# Designing a nanobody against the iron donor protein CyaY

The starting design is a 117-residue nanobody modelled against the iron donor protein CyaY from Candidatus Paracaedibacteraceae. None of these binders has been made or tested; every structure and binding effect is a prediction.

Target: MTNIRALARQTLHLIAIFIEENVPEVEVEPGEEDVLIIDSHDQNFLLNYHGVTQQIWYSSAMSGAHHFALAEDGVWHCTRSKNTLDDVLSKELSHLCQRDVIIPNA

Starting nanobody: QVQLVESGGGLVQPGGSLRLSCAASRSFTDGTDNGWYRQAPGKERESVASHFSDGTTAYADSVKGRFTISRDNAKNTVYLQMNSLKPEDTAVYYCLTVDHKRKRYSWGQGTQVTVSS

The two are predicted to dock like this:
């Protein structure tokens, strides 16, 4: 499987499913085809697949922009830190919800 | 609101086949992605197969060549043909719709697939 866009979309779908089932404090909806929108108290947290870079971009109302590239281990890694996509989201959702929220590895 | 009902699961011997169906209560829009996901006891839910609105498909490496996703728009149904089943395919299988025009995620309650001798 070499279609990075397909892998990104599957990752976004898994995150959305997890949030729908486990994180009632926030709302999720799909935007345009490559976009997942997370809403908390009128603040938007947006994940999108950016086709030119082949990355998942995360625009956080809390921490700004993050870019994640798919590594050989199948995990989305931040291009500027050692953090993974699930690490960053877990920390931010935990803060928003004031409890531990852990995104399973996507 | 779209309701999804999975069916076609059951008990099957290794090497056998099953065909899962996911019947939707409404027509799929041309902005609809479909997917099959599975979750085994004690494991995290994983993607199995996707059929995207642009017609492309994607499969998990563990099922490539054995599973085929298809969509019948006239019947509002998504299928997963599962061949050469292995014990590690044992899981609850869920279908998902992502409707980018109606801005909704929907998924069913799942259907159990058990592969055991």
């Amino acid at each position: 499987m070499t279609n990075i866009r397909a892998l990104a979309r599957q990752t976004l779908h898994l995150i959305a499913i997890f949030i729908e089932e486990n994180v009632p404090e926030v709302e999720v909806e799909p935007g345009e085809e490559d976009v997942l929108i997370i809403d908390s108290h009128d603040q938007n947290f947006l994940l999108n697949y950016h086709g030119v870079t082949q990355q998942i971009w995360y625009s956080s109302a809390m921490s700004g922009a993050h870019h994640f590239a798919l590594a050989e281990d199948g995990v989305w890694h931040c291009t500027r830190s050692k953090n993974t996509l699930d690490d960053v989201l877990s920390k931010e959702l935990s803060h928003l919800c004031q409890r531990d929220v852990i995104i399973p590895n996507a | 609101q779209v309701q999804l009902v999975e069916s076609g699961g059951g008990l099957v011997q290794p090497g056998g086949s099953l065909r899962l169906s996911c019947a939707a209560s409404r027509s799929f829009t041309d902005g609809t992605d479909n997917g099959w996901y599975r979750q085994a006891p004690g494991k995290e839910r994983e993607s199995v197969a996707s059929h995207f609105s642009d017609g492309t498909t994607a499969y998990a490496d563990s099922v490539k060549g054995r599973f085929t996703i298809s969509r019948d728009n006239a019947k509002n149904t998504v299928y997963l043909q599962m061949n050469s089943l292995k014990p590690e395919d044992t899981a609850v299988y869920y279908c998902l719709t992502v409707d980018h025009k109606r801005k909704r995620y929907s998924w069913g309650q799942g259907t159990q697939v058990t592969v055991s001798s």

Numbering runs sequentially along each chain rather than following an antibody scheme.

The nanobody lies along a target helix running from R5 to E21. Binder D54, D33 and R45 form salt bridges with target R5, R9 and E21, respectively, while binder S47 and S50 hydrogen-bond to target Q10. The CDR3 loop reaches across to the target's neighbouring strand, V28 to E32. Each candidate is built on, and compared with, the best design so far: the working design.

## 1. K103→A

Is K103→A, in CDR3, tolerated without loss of affinity?

Result: No, predicted affinity falls sharply, and the model cannot place the binder reliably. The lysine only grazes target E29 and P30, so direct contacts do not explain the loss. Its positive charge may suit this acidic strand.

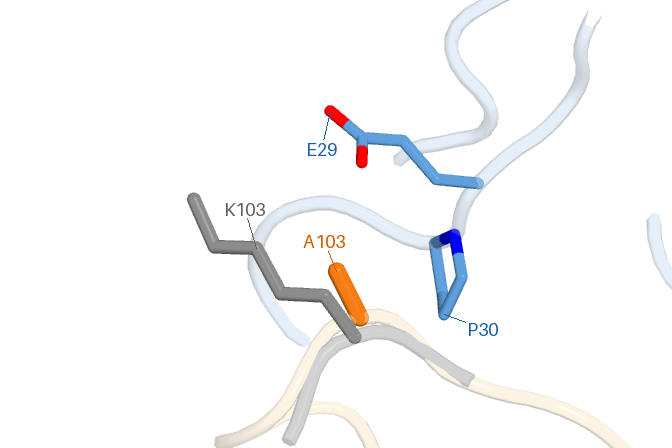
K103→A overlaid on the earlier pose near target E29 and P30, with the old side chain gray, the new one orange and target residues blue. Only one of the repeated predictions is pictured each time, with dashes for its possible hydrogen bonds; only those that persist from model to model count as bonds in the text.

## 2. K103→T

Does K103→T make a tighter or a looser binder?

Result: Much looser, by prediction, with no dependable pose. Threonine is polar but short and uncharged, so polarity alone apparently cannot replace lysine beside target E29.

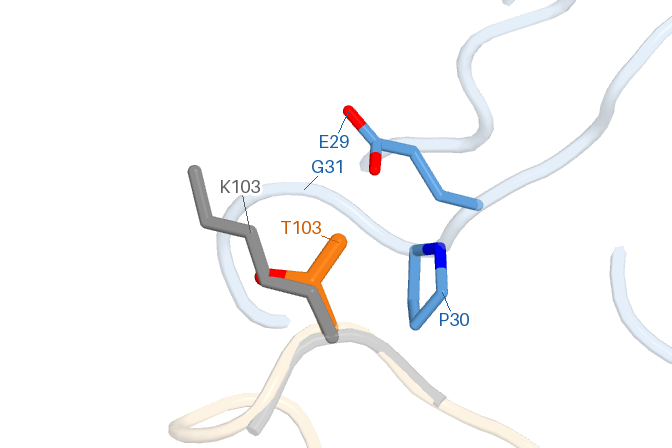
K103→T overlaid on the earlier pose near target E29, P30 and G31.

## 3. S53→H

How about S53→H in CDR2: good idea or bad idea for binding?

Result: Neither, really; predicted binding holds steady. Histidine keeps serine's hydrogen bond to target E33, while binder H100 loses its packing against target E32. The mutation is not kept.

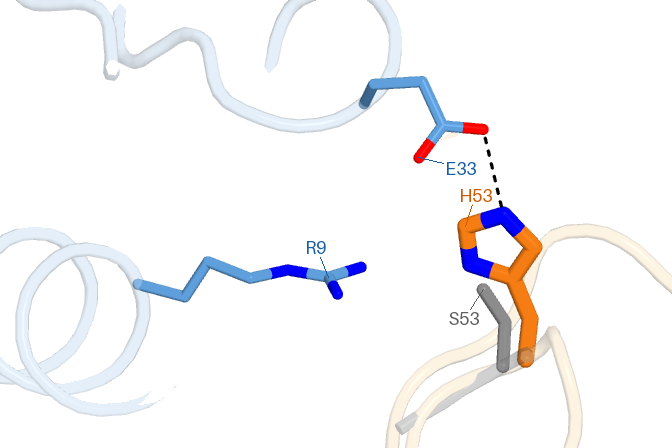
S53→H with target R9 and E33.

## 4. S53→K and Y105→H

Can the binder take S53→K with Y105→H and keep its affinity?

Result: No, a large loss is predicted, and the pose becomes uncertain. Binder S53 bonded to target E33, and Y105 in CDR3 covered target A16, V28, E29, P30 and L36. Smaller, more polar histidine may suit that mostly nonpolar patch poorly, but either mutation could be responsible.

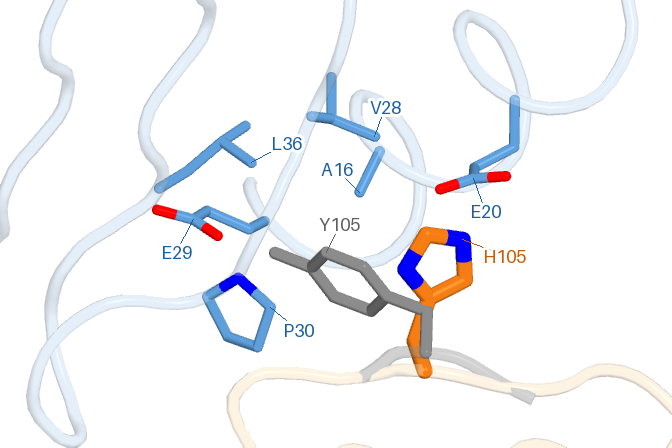
Y105→H overlaid on the earlier pose among target A16, V28, P30 and L36.

## 5. F52→Y and D54→G

Do F52→Y and D54→G, both in CDR2, tighten or loosen binding?

Result: They loosen it greatly in the model, which finds no convincing placement. Binder F52 rested against target A6 and R9, and glycine cannot make D54's salt bridge to target R5. The two effects cannot be separated.

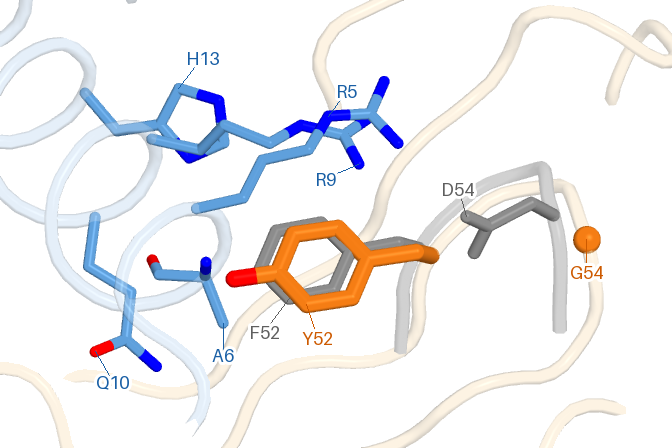
F52→Y and D54→G overlaid on the earlier pose near target R5, A6 and R9.

## 6. K103→I

And K103→I: good idea or bad?

Result: Bad; computed binding drops steeply, without a reliable pose. Small, polar and hydrophobic replacements all fare alike near target E29, suggesting that lysine's charge or reach matters.

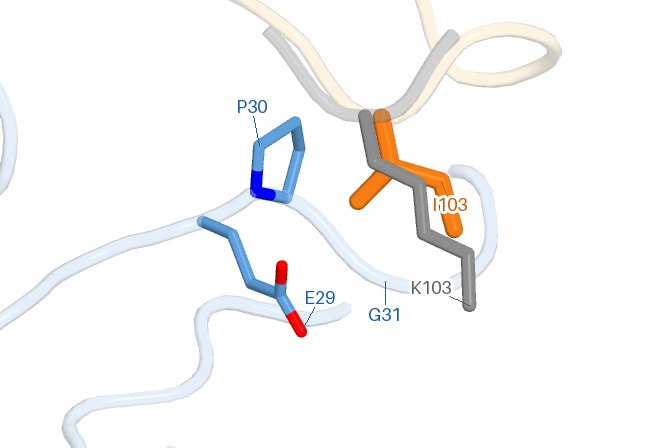
K103→I overlaid on the earlier pose near target E29, P30 and G31.

## 7. V98→I and K103→A

Is the CDR3 pair V98→I and K103→A tolerated?

Result: No, expected affinity is far lower and the pose is unresolved. Binder V98 sat against target H13 and P30. Because K103→A does this much harm alone, we learn little about isoleucine there.

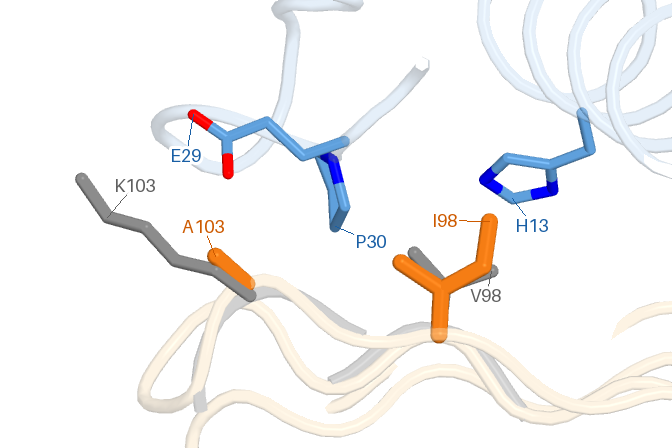
V98→I and K103→A overlaid on the earlier pose near target H13, E29 and P30.

## 8. H100→R and R104→M

With H100→R and R104→M in CDR3, is the binder tighter or looser?

Result: Tighter, by prediction, and this becomes the working design. Arginine keeps histidine's hydrogen bonds to the backbone of target G31 and E33, loses the E32 contacts, and approaches the like-charged target R9. Position 104 only brushes target P30 either way, and binder W107 gains packing on target E20. Arginine may suit the acidic surroundings, but neither mutation can claim the gain alone.

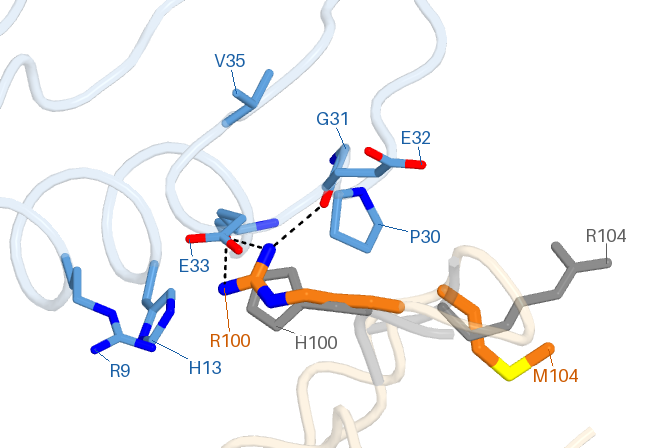
H100→R and R104→M with target R9, P30, G31, E32 and E33.

## 9. F52→D

Is F52→D a good move for binding?

Result: No, modelled binding drops heavily, and no trustworthy pose emerges. Aspartate might pair with target R9, but it removes the ring lying against A6 and R9, which probably matters more.

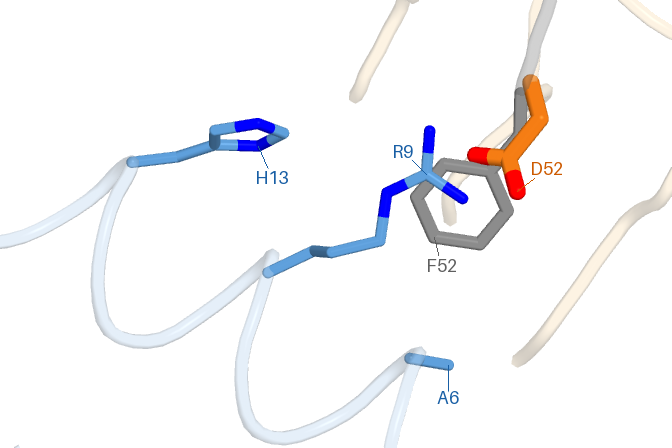
F52→D overlaid on the earlier pose near target A6, R9 and H13.

## 10. S53→G and R100→F

Does affinity survive S53→G with R100→F?

Result: No, the predicted loss is large and the binder's position uncertain. Binder S53 now only skims target R9, whereas R100 bonds to the backbone of target G31 and E33. Phenylalanine's side chain cannot make such bonds, a plausible cause, though glycine may contribute.

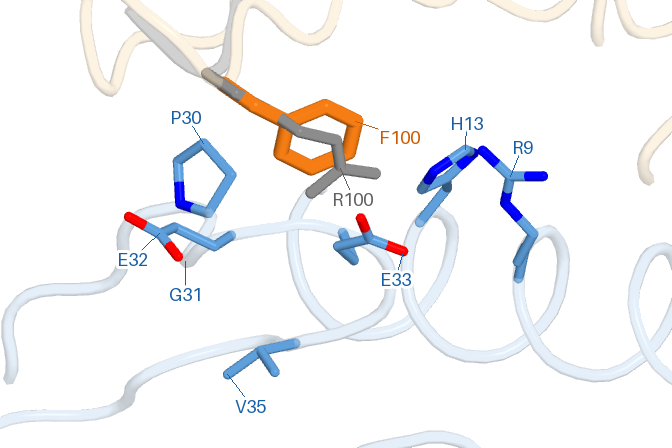
R100→F overlaid on the earlier pose near target R9, G31 and E33.

## 11. R100→S

Is the R100→S candidate tighter or looser?

Result: Far looser, as computed. Serine loses the backbone bonds and the packing on target E33, hardly reaching P30, G31 and E32. A regained salt bridge from binder D54 to target R5 does not compensate. This position seems to need a hydrogen-bond donor with reach.

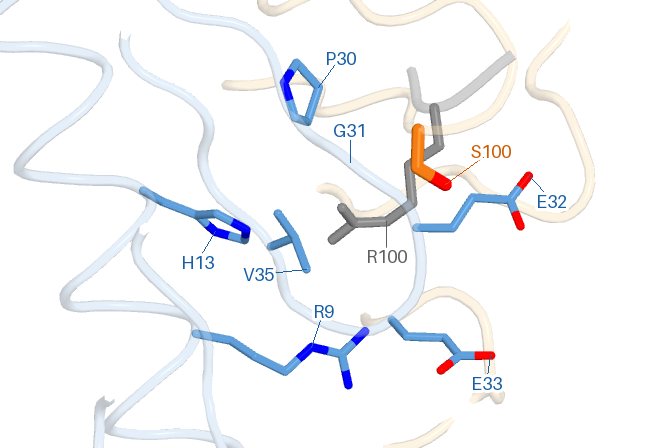
R100→S with target P30, G31, E32 and E33.

## 12. A58→Q

What about A58→Q in CDR2: help or harm?

Result: Neither; predicted binding is about the same. Glutamine packs against target A6 and Q10, which alanine scarcely reached, but binder S47 loses its hydrogen bond to Q10. The changes may cancel, and alanine stays.

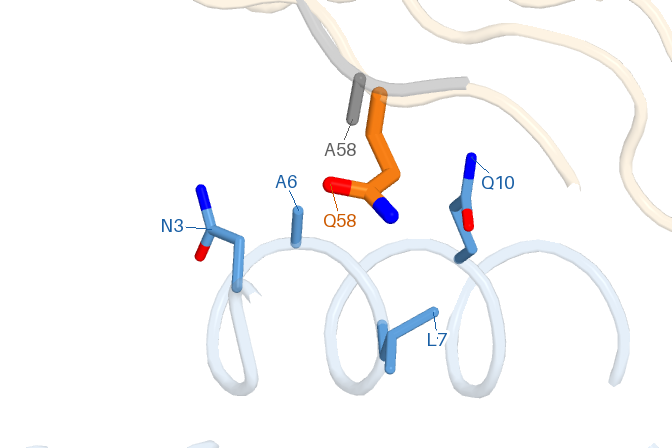
A58→Q with target A6 and Q10.

## 13. L96→F

Is L96→F, in CDR3, tolerated without loss of affinity?

Result: Yes, predicted affinity even improves, and the mutation is carried forward. Both side chains touch target H13 and I17, but a flat ring may cover them better. Binder D33 replaces Y37 as H13's hydrogen-bond partner, and binder W107 loses a hydrogen bond to target E21.

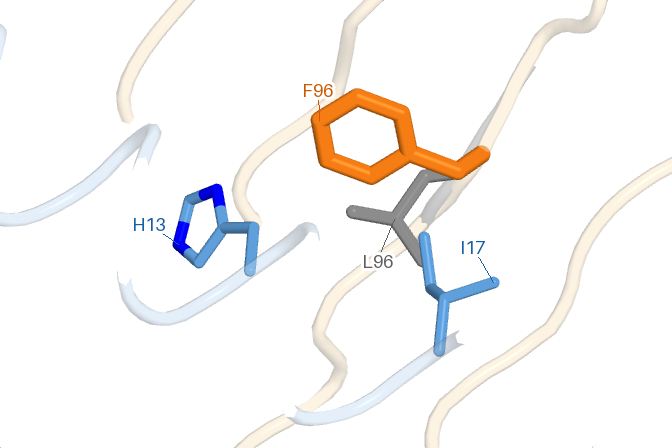
L96→F with target H13 and I17.

## 14. F96→V

Does F96→V tighten or loosen binding?

Result: It loosens modelled binding greatly. Short valine touches target I17 but no longer H13. The hydrogen bonds from binder Y37 and W107 return, suggesting that spanning both helix residues counts for more than those bonds.

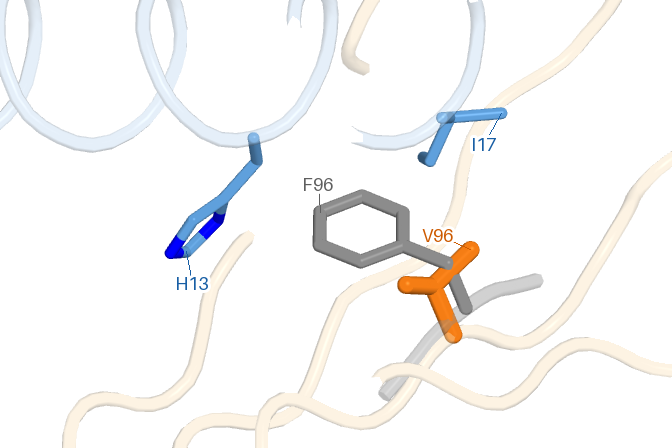
F96→V with target H13 and I17.

## 15. F96→Y

And F96→Y: good idea or bad?

Result: Good; predicted affinity rises, giving a new working design. Tyrosine keeps the ring against target H13 and I17. No new bond appears for its hydroxyl, so the contacts leave the gain unexplained.

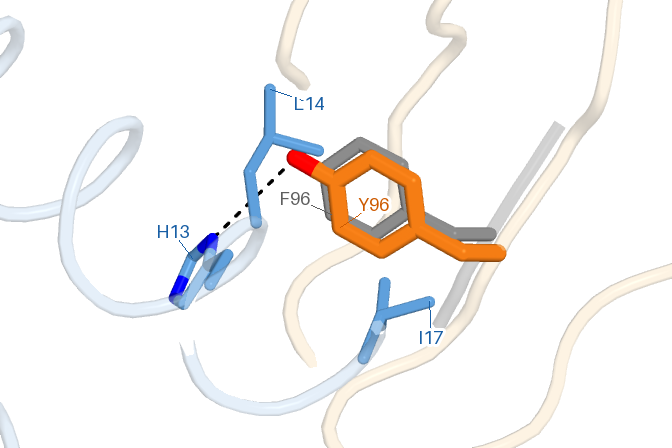
F96→Y with target H13, L14 and I17.

## 16. D33→Y and Y105→F

Are D33→Y in CDR1 and Y105→F in CDR3 tolerated together?

Result: No, computed affinity falls sharply, with no settled pose. Binder D33 made a salt bridge with target R9 and a hydrogen bond to H13, while Y105 covered the patch around target A16 and V28. Losing the charge seems more disruptive than losing a hydroxyl, but neither is tested alone.

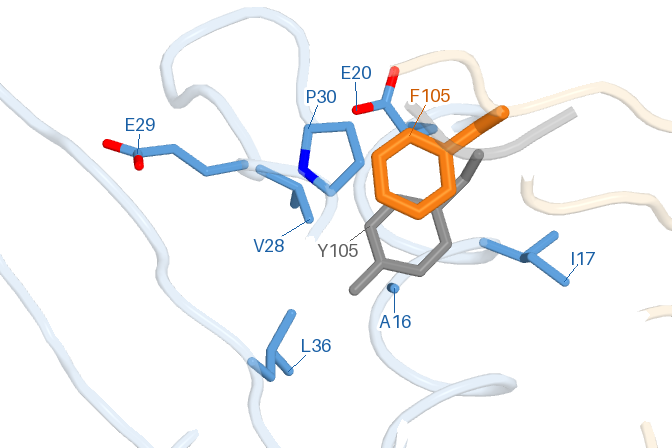
Y105→F with target A16, I17, V28, P30 and L36.

## 17. S50→H and Y96→H

Is the candidate with S50→H in CDR2 and Y96→H tighter or looser?

Result: Much looser, by prediction. Position 50 still touches target Q10 but loses its hydrogen bond, and position 96 keeps I17 but loses H13. Binder E44, S47 and F52 also lose packing, while S53 gains a bond to target R9 and D54 gains salt bridges to R5 and R9. Either mutation could drive this rearrangement.

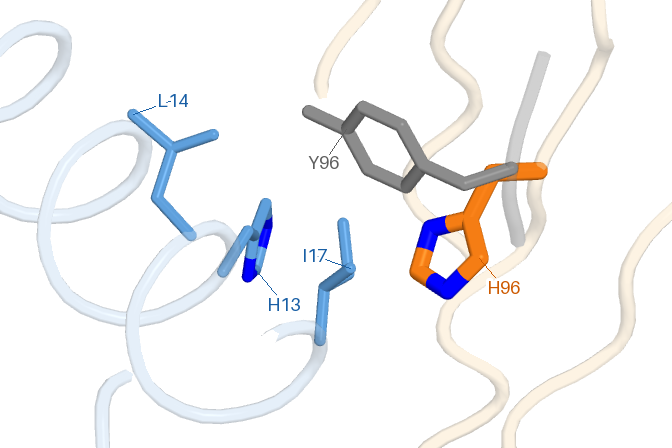
Y96→H with target H13, L14 and I17.

## 18. D99→F

Does D99→F, in CDR3, help or hurt?

Result: Neither; expected binding holds steady. Both side chains make only glancing contact with target P30, so the ring apparently finds little to cover. Aspartate stays.

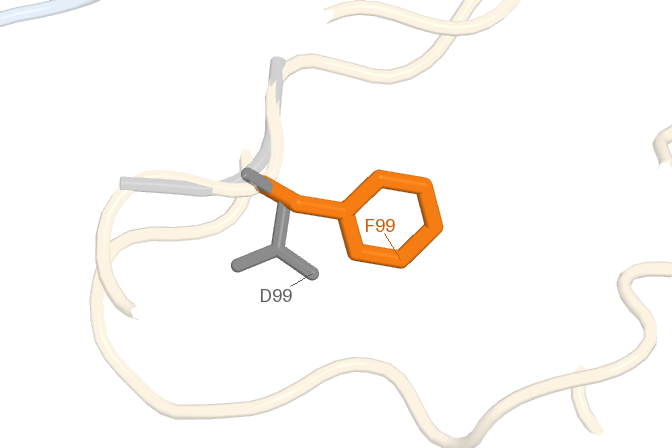
D99→F, with no target residue close enough to draw.

## 19. F52→Q

Is F52→Q tolerated without loss of affinity?

Result: No, a large loss is predicted. Glutamine keeps contact with target A6 and R9 and hydrogen-bonds to R9, but loses the H13 contact that phenylalanine has by now acquired. New contacts from binder A58's backbone to target Q10 and from Y96 to target L14 do not compensate. As with aspartate, polarity seems a poor substitute for the ring.

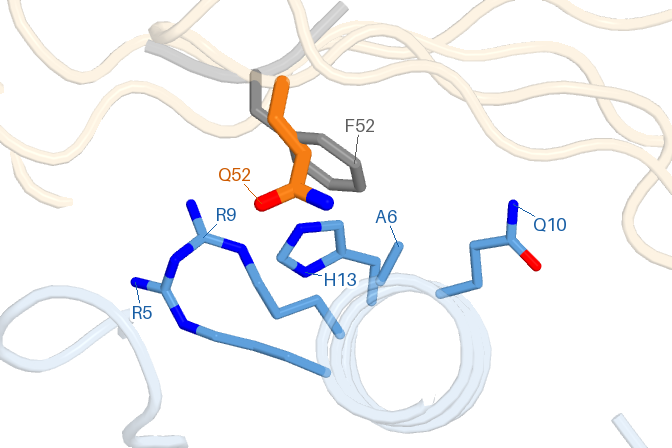
F52→Q with target A6, R9, Q10 and H13.

## What this target wants from a binder

The best design is candidate 15, carrying L96→Y, H100→R and R104→M. It is predicted to bind far better than the start, with a confidently modelled interface.

Final nanobody: QVQLVESGGGLVQPGGSLRLSCAASRSFTDGTDNGWYRQAPGKERESVASHFSDGTTAYADSVKGRFTISRDNAKNTVYLQMNSLKPEDTAVYYCYTVDRKRKMYSWGQGTQVTVSS

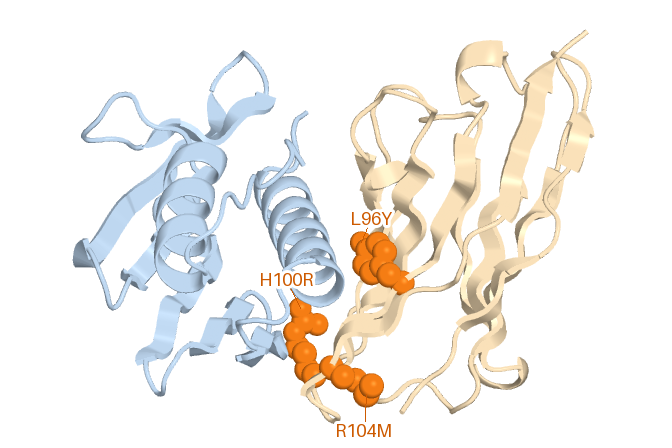
The final complex, with the target pale blue, the binder pale orange and the changed side chains as orange spheres.

The predictions favor aromatic rings along the target helix: tyrosine at binder position 96 across H13 and I17, and phenylalanine at 52 across A6, R9 and H13. By the acidic strand, they favor a long hydrogen-bond donor at 100, such as arginine, and lysine at 103 despite its slight contact.

The modelled interface also retains binder D33 against target R9 and H13, serines 47 and 50 at target Q10, R45 paired with target E21, and nonpolar packing from V98, Y105 and W107, though none is tested alone.

The predictions argue against shrinking 96 or 100, replacing the ring at 52 with a polar side chain, or removing the lysine at 103. Added bulk at 53, 58 or 99 brings no predicted gain, and extra hydrogen bonds do not appear to repay lost packing on target H13.